User: Which surface does this nanobody cover on its target, a DUF551 domain-containing protein from Erwiniaceae?

Target: MLKSFKWVEVGGDIPSDVLSTAYETGAGRVICAVCEVDEALQGVGFPRLVWAYLDMDYNGMICRNTGQDISQYVVRWLPVDGAA

Starting nanobody: QVQLVESGGGLVQPGGSLRLSCAASGITLSILNSGWYRQAPGKQRELVARSTSGGSTTYADSVKGRFTISRDNDKSTVYLQMNSLKPEDTAVYYCNILGEDTSTGRFYWSWGQGTQVTVSS

Predicted starting complex, target first:
Amino acid sequence: MLKSFKWVEVGGDIPSDVLSTAYETGAGRVICAVCEVDEALQGVGFPRLVWAYLDMDYNGMICRNTGQDISQYVVRWLPVDGAA
Amino acid sequence: QVQLVESGGGLVQPGGSLRLSCAASGITLSILNSGWYRQAPGKQRELVARSTSGGSTTYADSVKGRFTISRDNDKSTVYLQMNSLKPEDTAVYYCNILGEDTSTGRFYWSWGQGTQVTVSS
């Protein structure tokens, strides 16, 4: 069963057990997440919930499917276990 | 929630300078990564400058040589020094910080609410 994490508001604390899921990639250290995105991004065809990762070296939330930096549209994010 | 507060914006003539500041209110953060973004009316927010804990910096081509990002971890503050300002730099400027409150061990990824910079003759 997948580990259940809580939604993190932008500006809210990132729990330590979420940080322990961060892992190194060739591009840097990341935390996988599902992001709820605002209406502006939804209005151009994105779903309300987007698979993403927080790139801790880049300092941005990156959509997994498109590679776009969606940081400015994130309402809240749900960390997920990075074991894909 | 951690609130970031930008300051130092305002109205300035072309060729002038401003220094923006961004700090967390009420807590001390060790800044891991930081950035400045800007958004002009009707446009998407764009990266202006980024800094990492390792000292790496990145700038948008349009601001290279004119803008300098810096930090003071003792004051939990990120700065953007903006020189040789142009009308095209007019925008709301936002800071973004990935930081740690070392007294609690809690980490934050947060945005400020923005500060207006207007460059006009």

Advisor: It covers the target's Gly11 to Ile14 loop, the stretch from Leu54 to Met61, and a helix at Ser71 to Tyr73. All structures, and all verdicts on binding, are computed rather than measured. Numbering is sequential along each chain, with no antibody scheme. Each step starts from the baseline, the best design so far.

User: True or false: G35S, Y108G and W109A together would favor binding.

Advisor: False; they are predicted to disfavor it. The binder's Trp109 lies against target Leu54, Met61 and Ser71, its Tyr108 rests on target Gly12 and Asp13, and its Gly35 grazes target Asn59. The variant cannot be placed reliably. Losing two aromatic rings is a plausible cause, though no replacement is isolated.

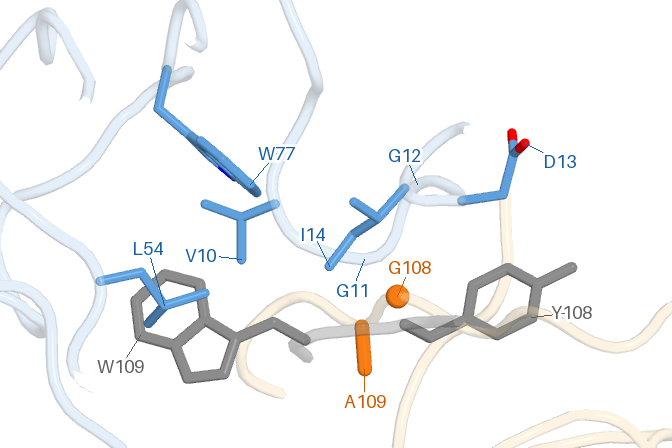
W109A and Y108G laid onto the earlier pose near target Gly12, Asp13 and Leu54, with old side chains gray, new ones orange and target residues blue. These views use one predicted model apiece and draw its polar contacts as dashes; some don't hold up in repeat predictions, and the text doesn't count them.

User: How does L98F affect recognition of the target?

Advisor: Predicted recognition suffers. Leu98, in the binder's CDR3 loop, touches target Met56. The larger ring may fit poorly in this baseline, but there is no dependable pose to confirm that.

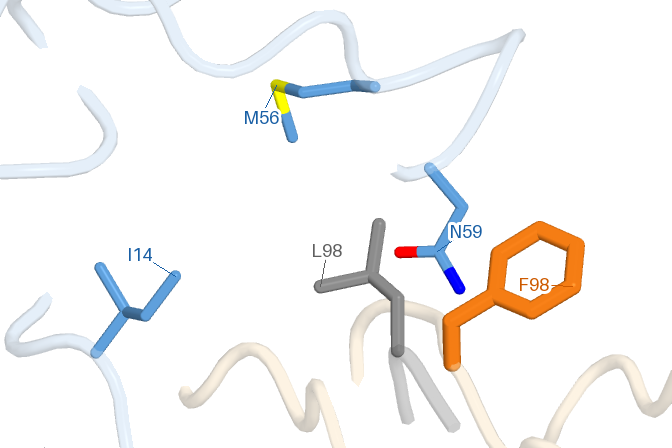
L98F beside target Ile14, Met56 and Asn59.

User: Does the nanobody bind better with T52P?

Advisor: No, predicted binding is about the same, so the baseline stays. The binder's Thr52, in CDR2, only brushes target Asp57, and proline makes no lasting contact. A hydrogen bond from binder Gln44 to target Tyr73 disappears without apparent cost.

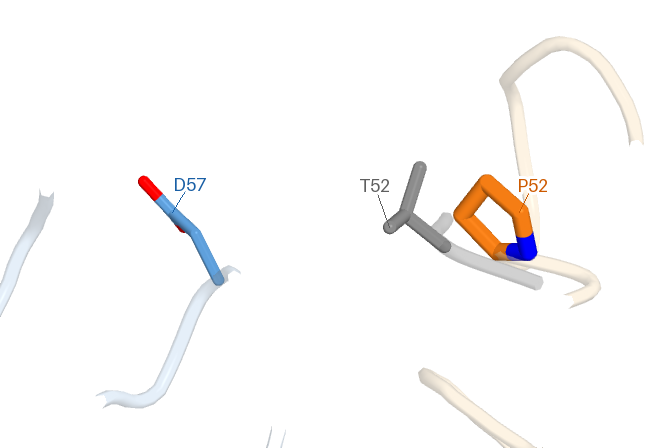
T52P near target Asp57.

User: True or false: R106Y would favor binding.

Advisor: False; weaker binding is expected. The binder's Arg106, in CDR3, lies against target Asp13. Tyrosine removes a positive charge beside that acid, which may matter, although the variant's pose is uncertain.

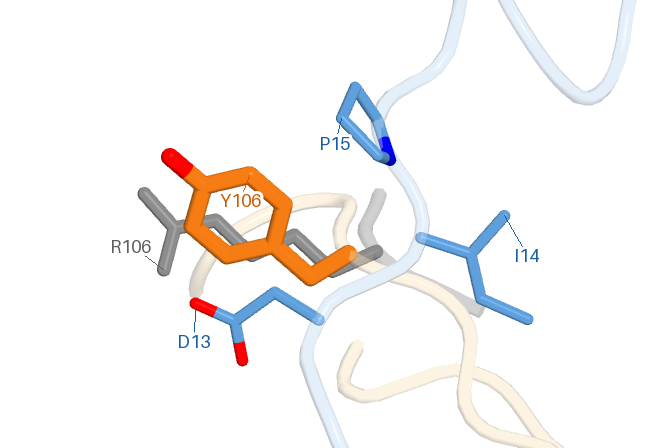
R106Y near target Asp13, Ile14 and Pro15.

User: What do N33K, R50F and W109Y do to recognition?

Advisor: It suffers in the prediction. The binder's Asn33, Arg50 and Trp109 hydrogen-bond to the target's Met56 backbone, Tyr58 and Asn59, respectively. With all three replaced and no trustworthy pose, the blame cannot be divided.

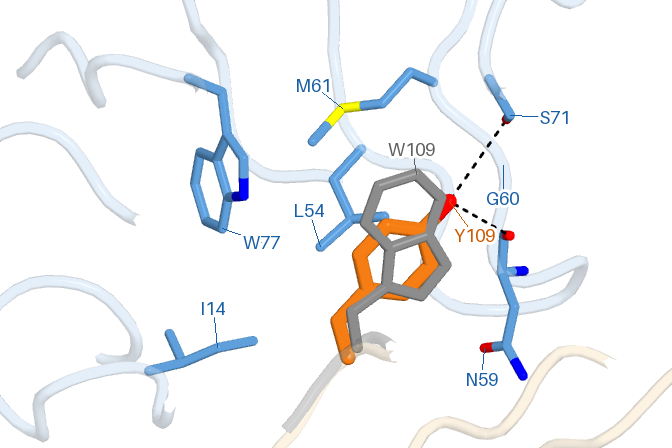
W109Y among target Leu54, Asn59, Met61 and Ser71.

User: Is binding better with N33S?

Advisor: Yes, it is predicted to be far better, and this becomes the baseline. Like asparagine, serine at this CDR1 position hydrogen-bonds to the target's Met56 backbone and touches its Asn59. Nearby, binder Leu32 now meets target Met56, binder Thr52 meets target Tyr58, and binder Arg50 bonds to the target's Asn59 backbone. The shorter side chain probably lets its neighbours settle closer.

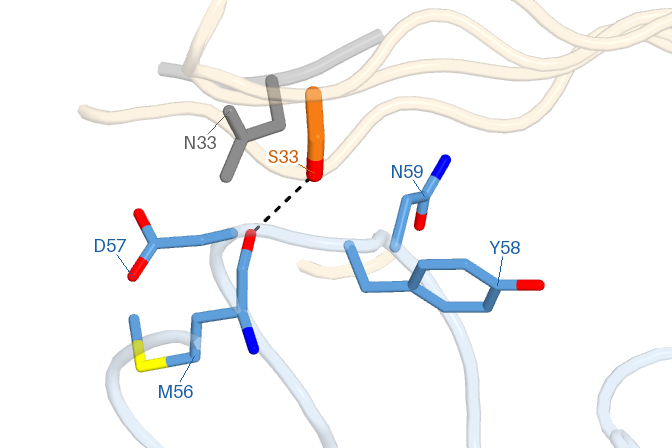
N33S beside target Met56 through Asn59.

User: True or false: T52G, L98M and F107H would favor binding.

Advisor: True, as computed, and all three carry forward. The binder's Gly52 largely lets go of target Tyr58. Its flexible Met98 keeps target Met56 and trades Leu54 for Ile14. Its His107 loses target Met56 but retains the backbone bond to Ile14 and packing against Ile14 and Leu19. Binder Ser33 also gains target Asp57. No single replacement can take the credit.

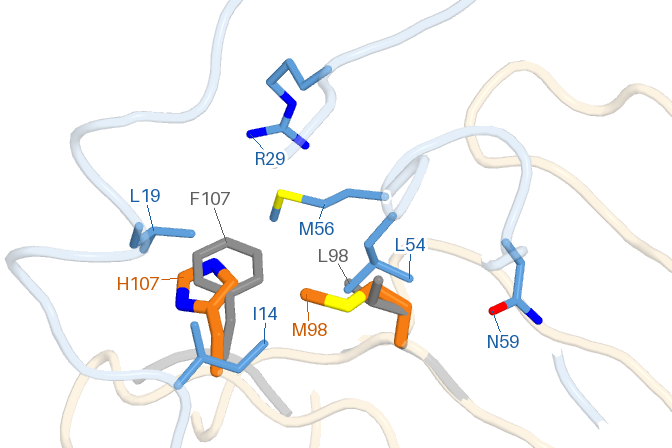
F107H and L98M near target Ile14, Leu19, Leu54 and Met56.

User: How does recognition respond to R50M?

Advisor: Modelled recognition suffers. The binder's Arg50, in CDR2, hydrogen-bonds to the target's Tyr58 and Asn59 backbone and forms a salt bridge with its Asp69. Uncharged methionine merely rests against target Asn59, so losing that polar network likely explains the decline.

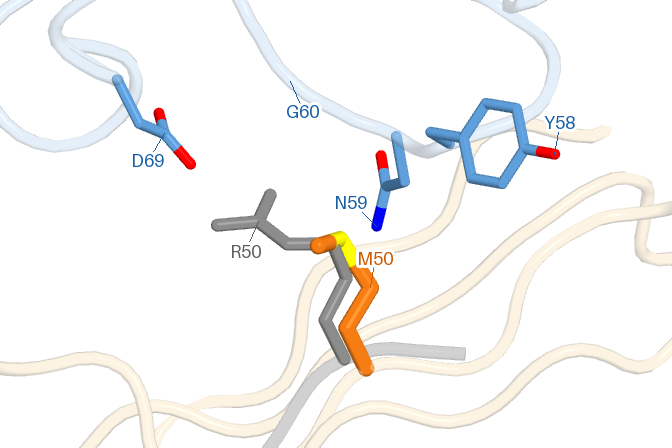
R50M near target Tyr58, Asn59 and Asp69.

User: Does it bind better with R106H, Y108L and W109N?

Advisor: No, the prediction is far worse. In the baseline, binder Arg106 forms a salt bridge with target Asp13, binder Tyr108 covers the same loop, and binder Trp109 sits among target Val10, Leu54, Met61 and Val74. No reliable pose emerges afterwards. Small, polar asparagine seems ill suited to that hydrophobic patch, but all three replacements may contribute.

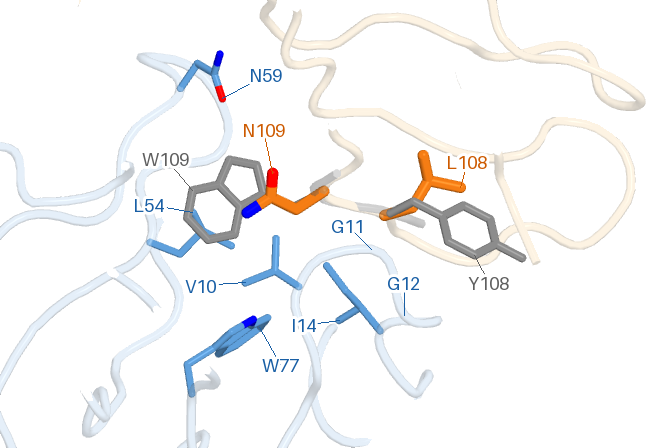
W109N and Y108L laid onto the earlier pose near target Val10, Gly12 and Leu54.

User: True or false: S33N would favor binding on this baseline.

Advisor: False; predicted binding falls sharply. Asparagine keeps the bond to the target's Met56 backbone but loses its Asp57. Binder Met98 shifts from target Ile14 to Leu54, and binder Trp109 loses target Val10. Serine thus wins in both directions, suggesting that size matters even when the hydrogen bond survives.

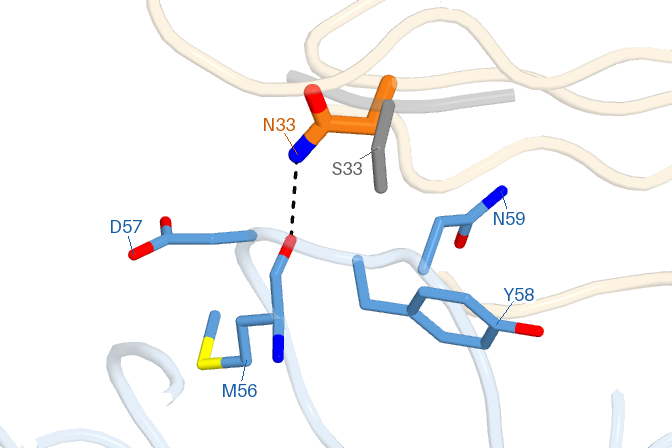
S33N beside target Met56, Asp57 and Asn59.

User: What effect do S30R, G35A and M98F have on recognition?

Advisor: Predicted recognition improves, and all three join the baseline. The binder's Phe98 adds target Leu54 to the Ile14 and Met56 that methionine reaches. Binder position 30 still has no steady partner, position 35 still skims target Asn59, and binder Tyr37 loses target Gln72. Fuller hydrophobic packing may help, but phenylalanine alone fares worse in the starting design, so any benefit seems to depend on the surrounding replacements.

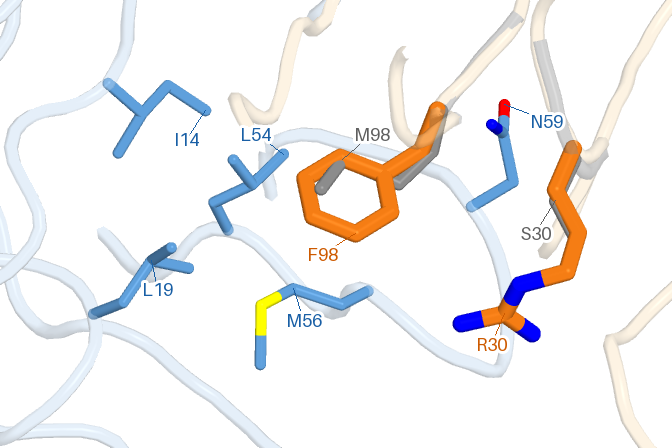
M98F and S30R, with target Ile14, Leu54 and Met56.

User: Is binding better with S33K, A35G and F98Y?

Advisor: No, it is computed to be much worse. The binder's Lys33 gains a salt bridge with target Asp57 but gives up serine's hydrogen bonds to Met56 and Asn59. Its Tyr98 keeps only target Met56, and its Gly35 has no steady contact. The new charge pair apparently cannot repay those losses.

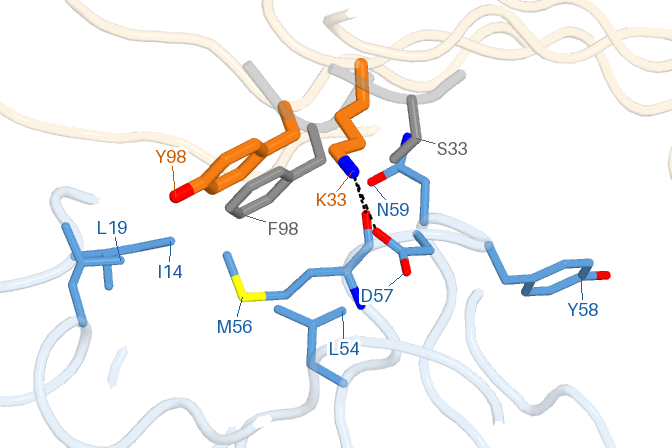
S33K and F98Y near target Ile14, Met56 and Asp57.

User: True or false: I97L, F98W and Y108I would favor binding.

Advisor: False; they are expected to weaken it. The binder's Trp98 keeps phenylalanine's partners and adds target Ile31, while its position 97 stays marginal. However, binder Ile108 only skims the loop that tyrosine covers, and binder Ser33 loses target Asp57 and a backbone bond to Asn59. The larger ring may disturb its neighbours, though this step does not isolate it.

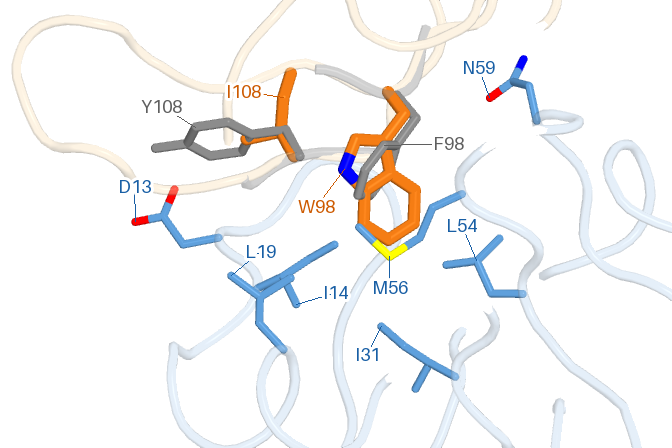
F98W and Y108I near target Asp13, Ile14, Ile31 and Met56.

User: How do L32Y, S34T and A35W change recognition?

Advisor: It suffers greatly in the prediction. Binder positions 32 and 34 still make little or no contact. Where alanine hardly reaches the target, Trp35 presses against target Asn59 and Ser71 and bonds to the Asn59 backbone. Other hydrogen bonds appear too, but binder Tyr37 loses its bond to target Asp69, and binder Ser33 loses target Asp57. Crowding is possible, though the contacts alone do not explain so large a drop.

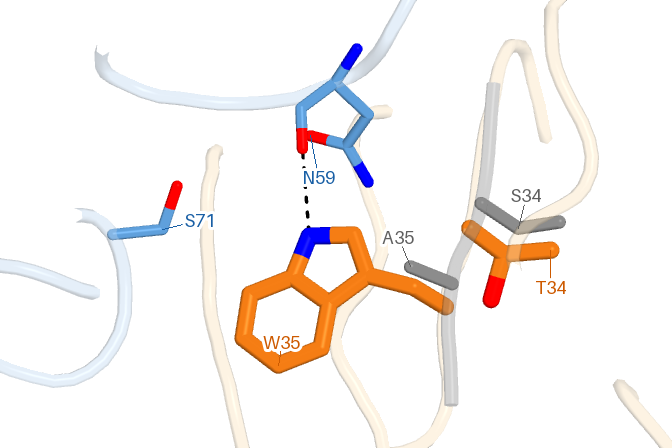
A35W and S34T near target Asn59 and Ser71.

User: Does the nanobody bind better with W109F?

Advisor: No, modelled binding is far worse. Phenylalanine keeps the backbone bond to target Gly11 and touches Leu54 and Asn59, but loses the target's Val10, Met61, Ser71, Val74 and Trp77. This lone replacement suggests that one ring cannot fill the space that tryptophan's fused rings occupy.

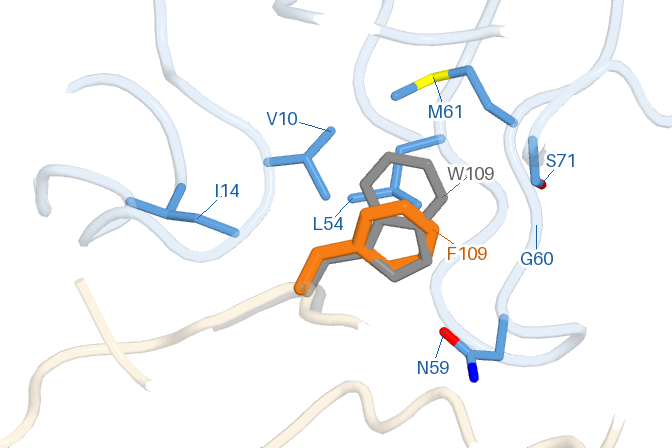
W109F among target Val10, Leu54, Met61 and Ser71.

User: True or false: L32T, S53T and Y108I would favor binding.

Advisor: False; predicted binding is essentially unaffected, and the baseline stays. The binder's Thr53 keeps a hydroxyl and preserves serine's bonds to target Asp57. Its Thr32 makes only glancing contacts, and its Ile108 again loosens from target Gly12 and Asp13. That tolerance hints that Y108I is not the main problem in the step with F98W.

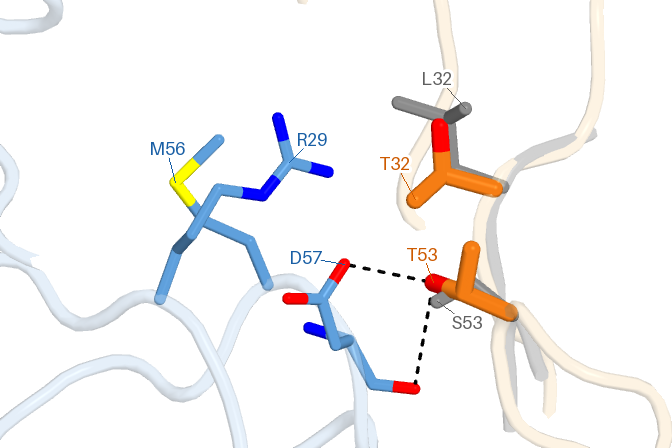
S53T and L32T near target Arg29, Met56 and Asp57.

User: What happens to recognition with S33G, S53I and F98V?

Advisor: It is predicted to suffer badly. The binder's Gly33 loses the hydrogen bonds to target Met56 and Asn59, its Ile53 loses the side-chain bond to target Asp57, and its Val98 no longer reaches target Ile14 or Leu54. Polar and hydrophobic losses probably combine.

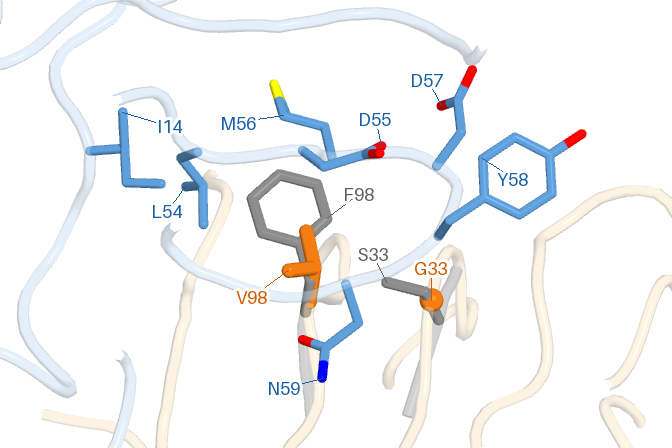
S33G and F98V near target Ile14, Leu54, Met56 and Asn59.

User: Which design is best overall?

Advisor: The one carrying S30R, N33S, G35A, T52G, L98F and F107H. It is predicted to bind far better than the start, with a confidently modelled interface.

Its sequence: QVQLVESGGGLVQPGGSLRLSCAASGITLRILSSAWYRQAPGKQRELVARSGSGGSTTYADSVKGRFTISRDNDKSTVYLQMNSLKPEDTAVYYCNIFGEDTSTGRHYWSWGQGTQVTVSS

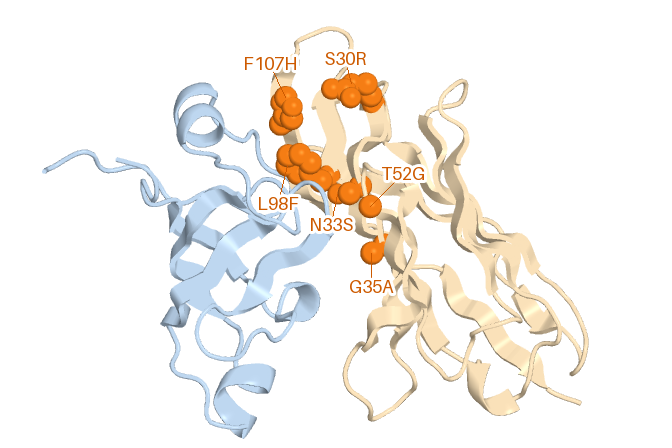
The whole complex, with the target pale blue, the binder pale orange and side chains that differ from the start as orange spheres.

User: What does this target want from a binder?

Advisor: The predictions favor a hydrophobic anchor beside a polar network. The anchor is binder Trp109, against target Val10, Leu54, Met61, Val74 and Trp77. Binder Phe98, given suitable neighbours, extends it across target Ile14, Leu54 and Met56, while the backbone at binder positions 107 and 109 bonds to target Ile14 and Gly11.

For the network, they favor a small serine at binder position 33 against target Met56 and Asn59, arginine at binder position 50 for target Tyr58 and Asp69, and probably a hydroxyl at binder position 53 for target Asp57. Binder Arg106 is best kept beside target Asp13.

They disfavor shrinking the binder's Trp109, enlarging its Ser33 or removing its Arg50 charge. Less certainly, because the replacements come in groups, they also disfavor bulk at binder position 35 and tyrosine, tryptophan or valine at position 98.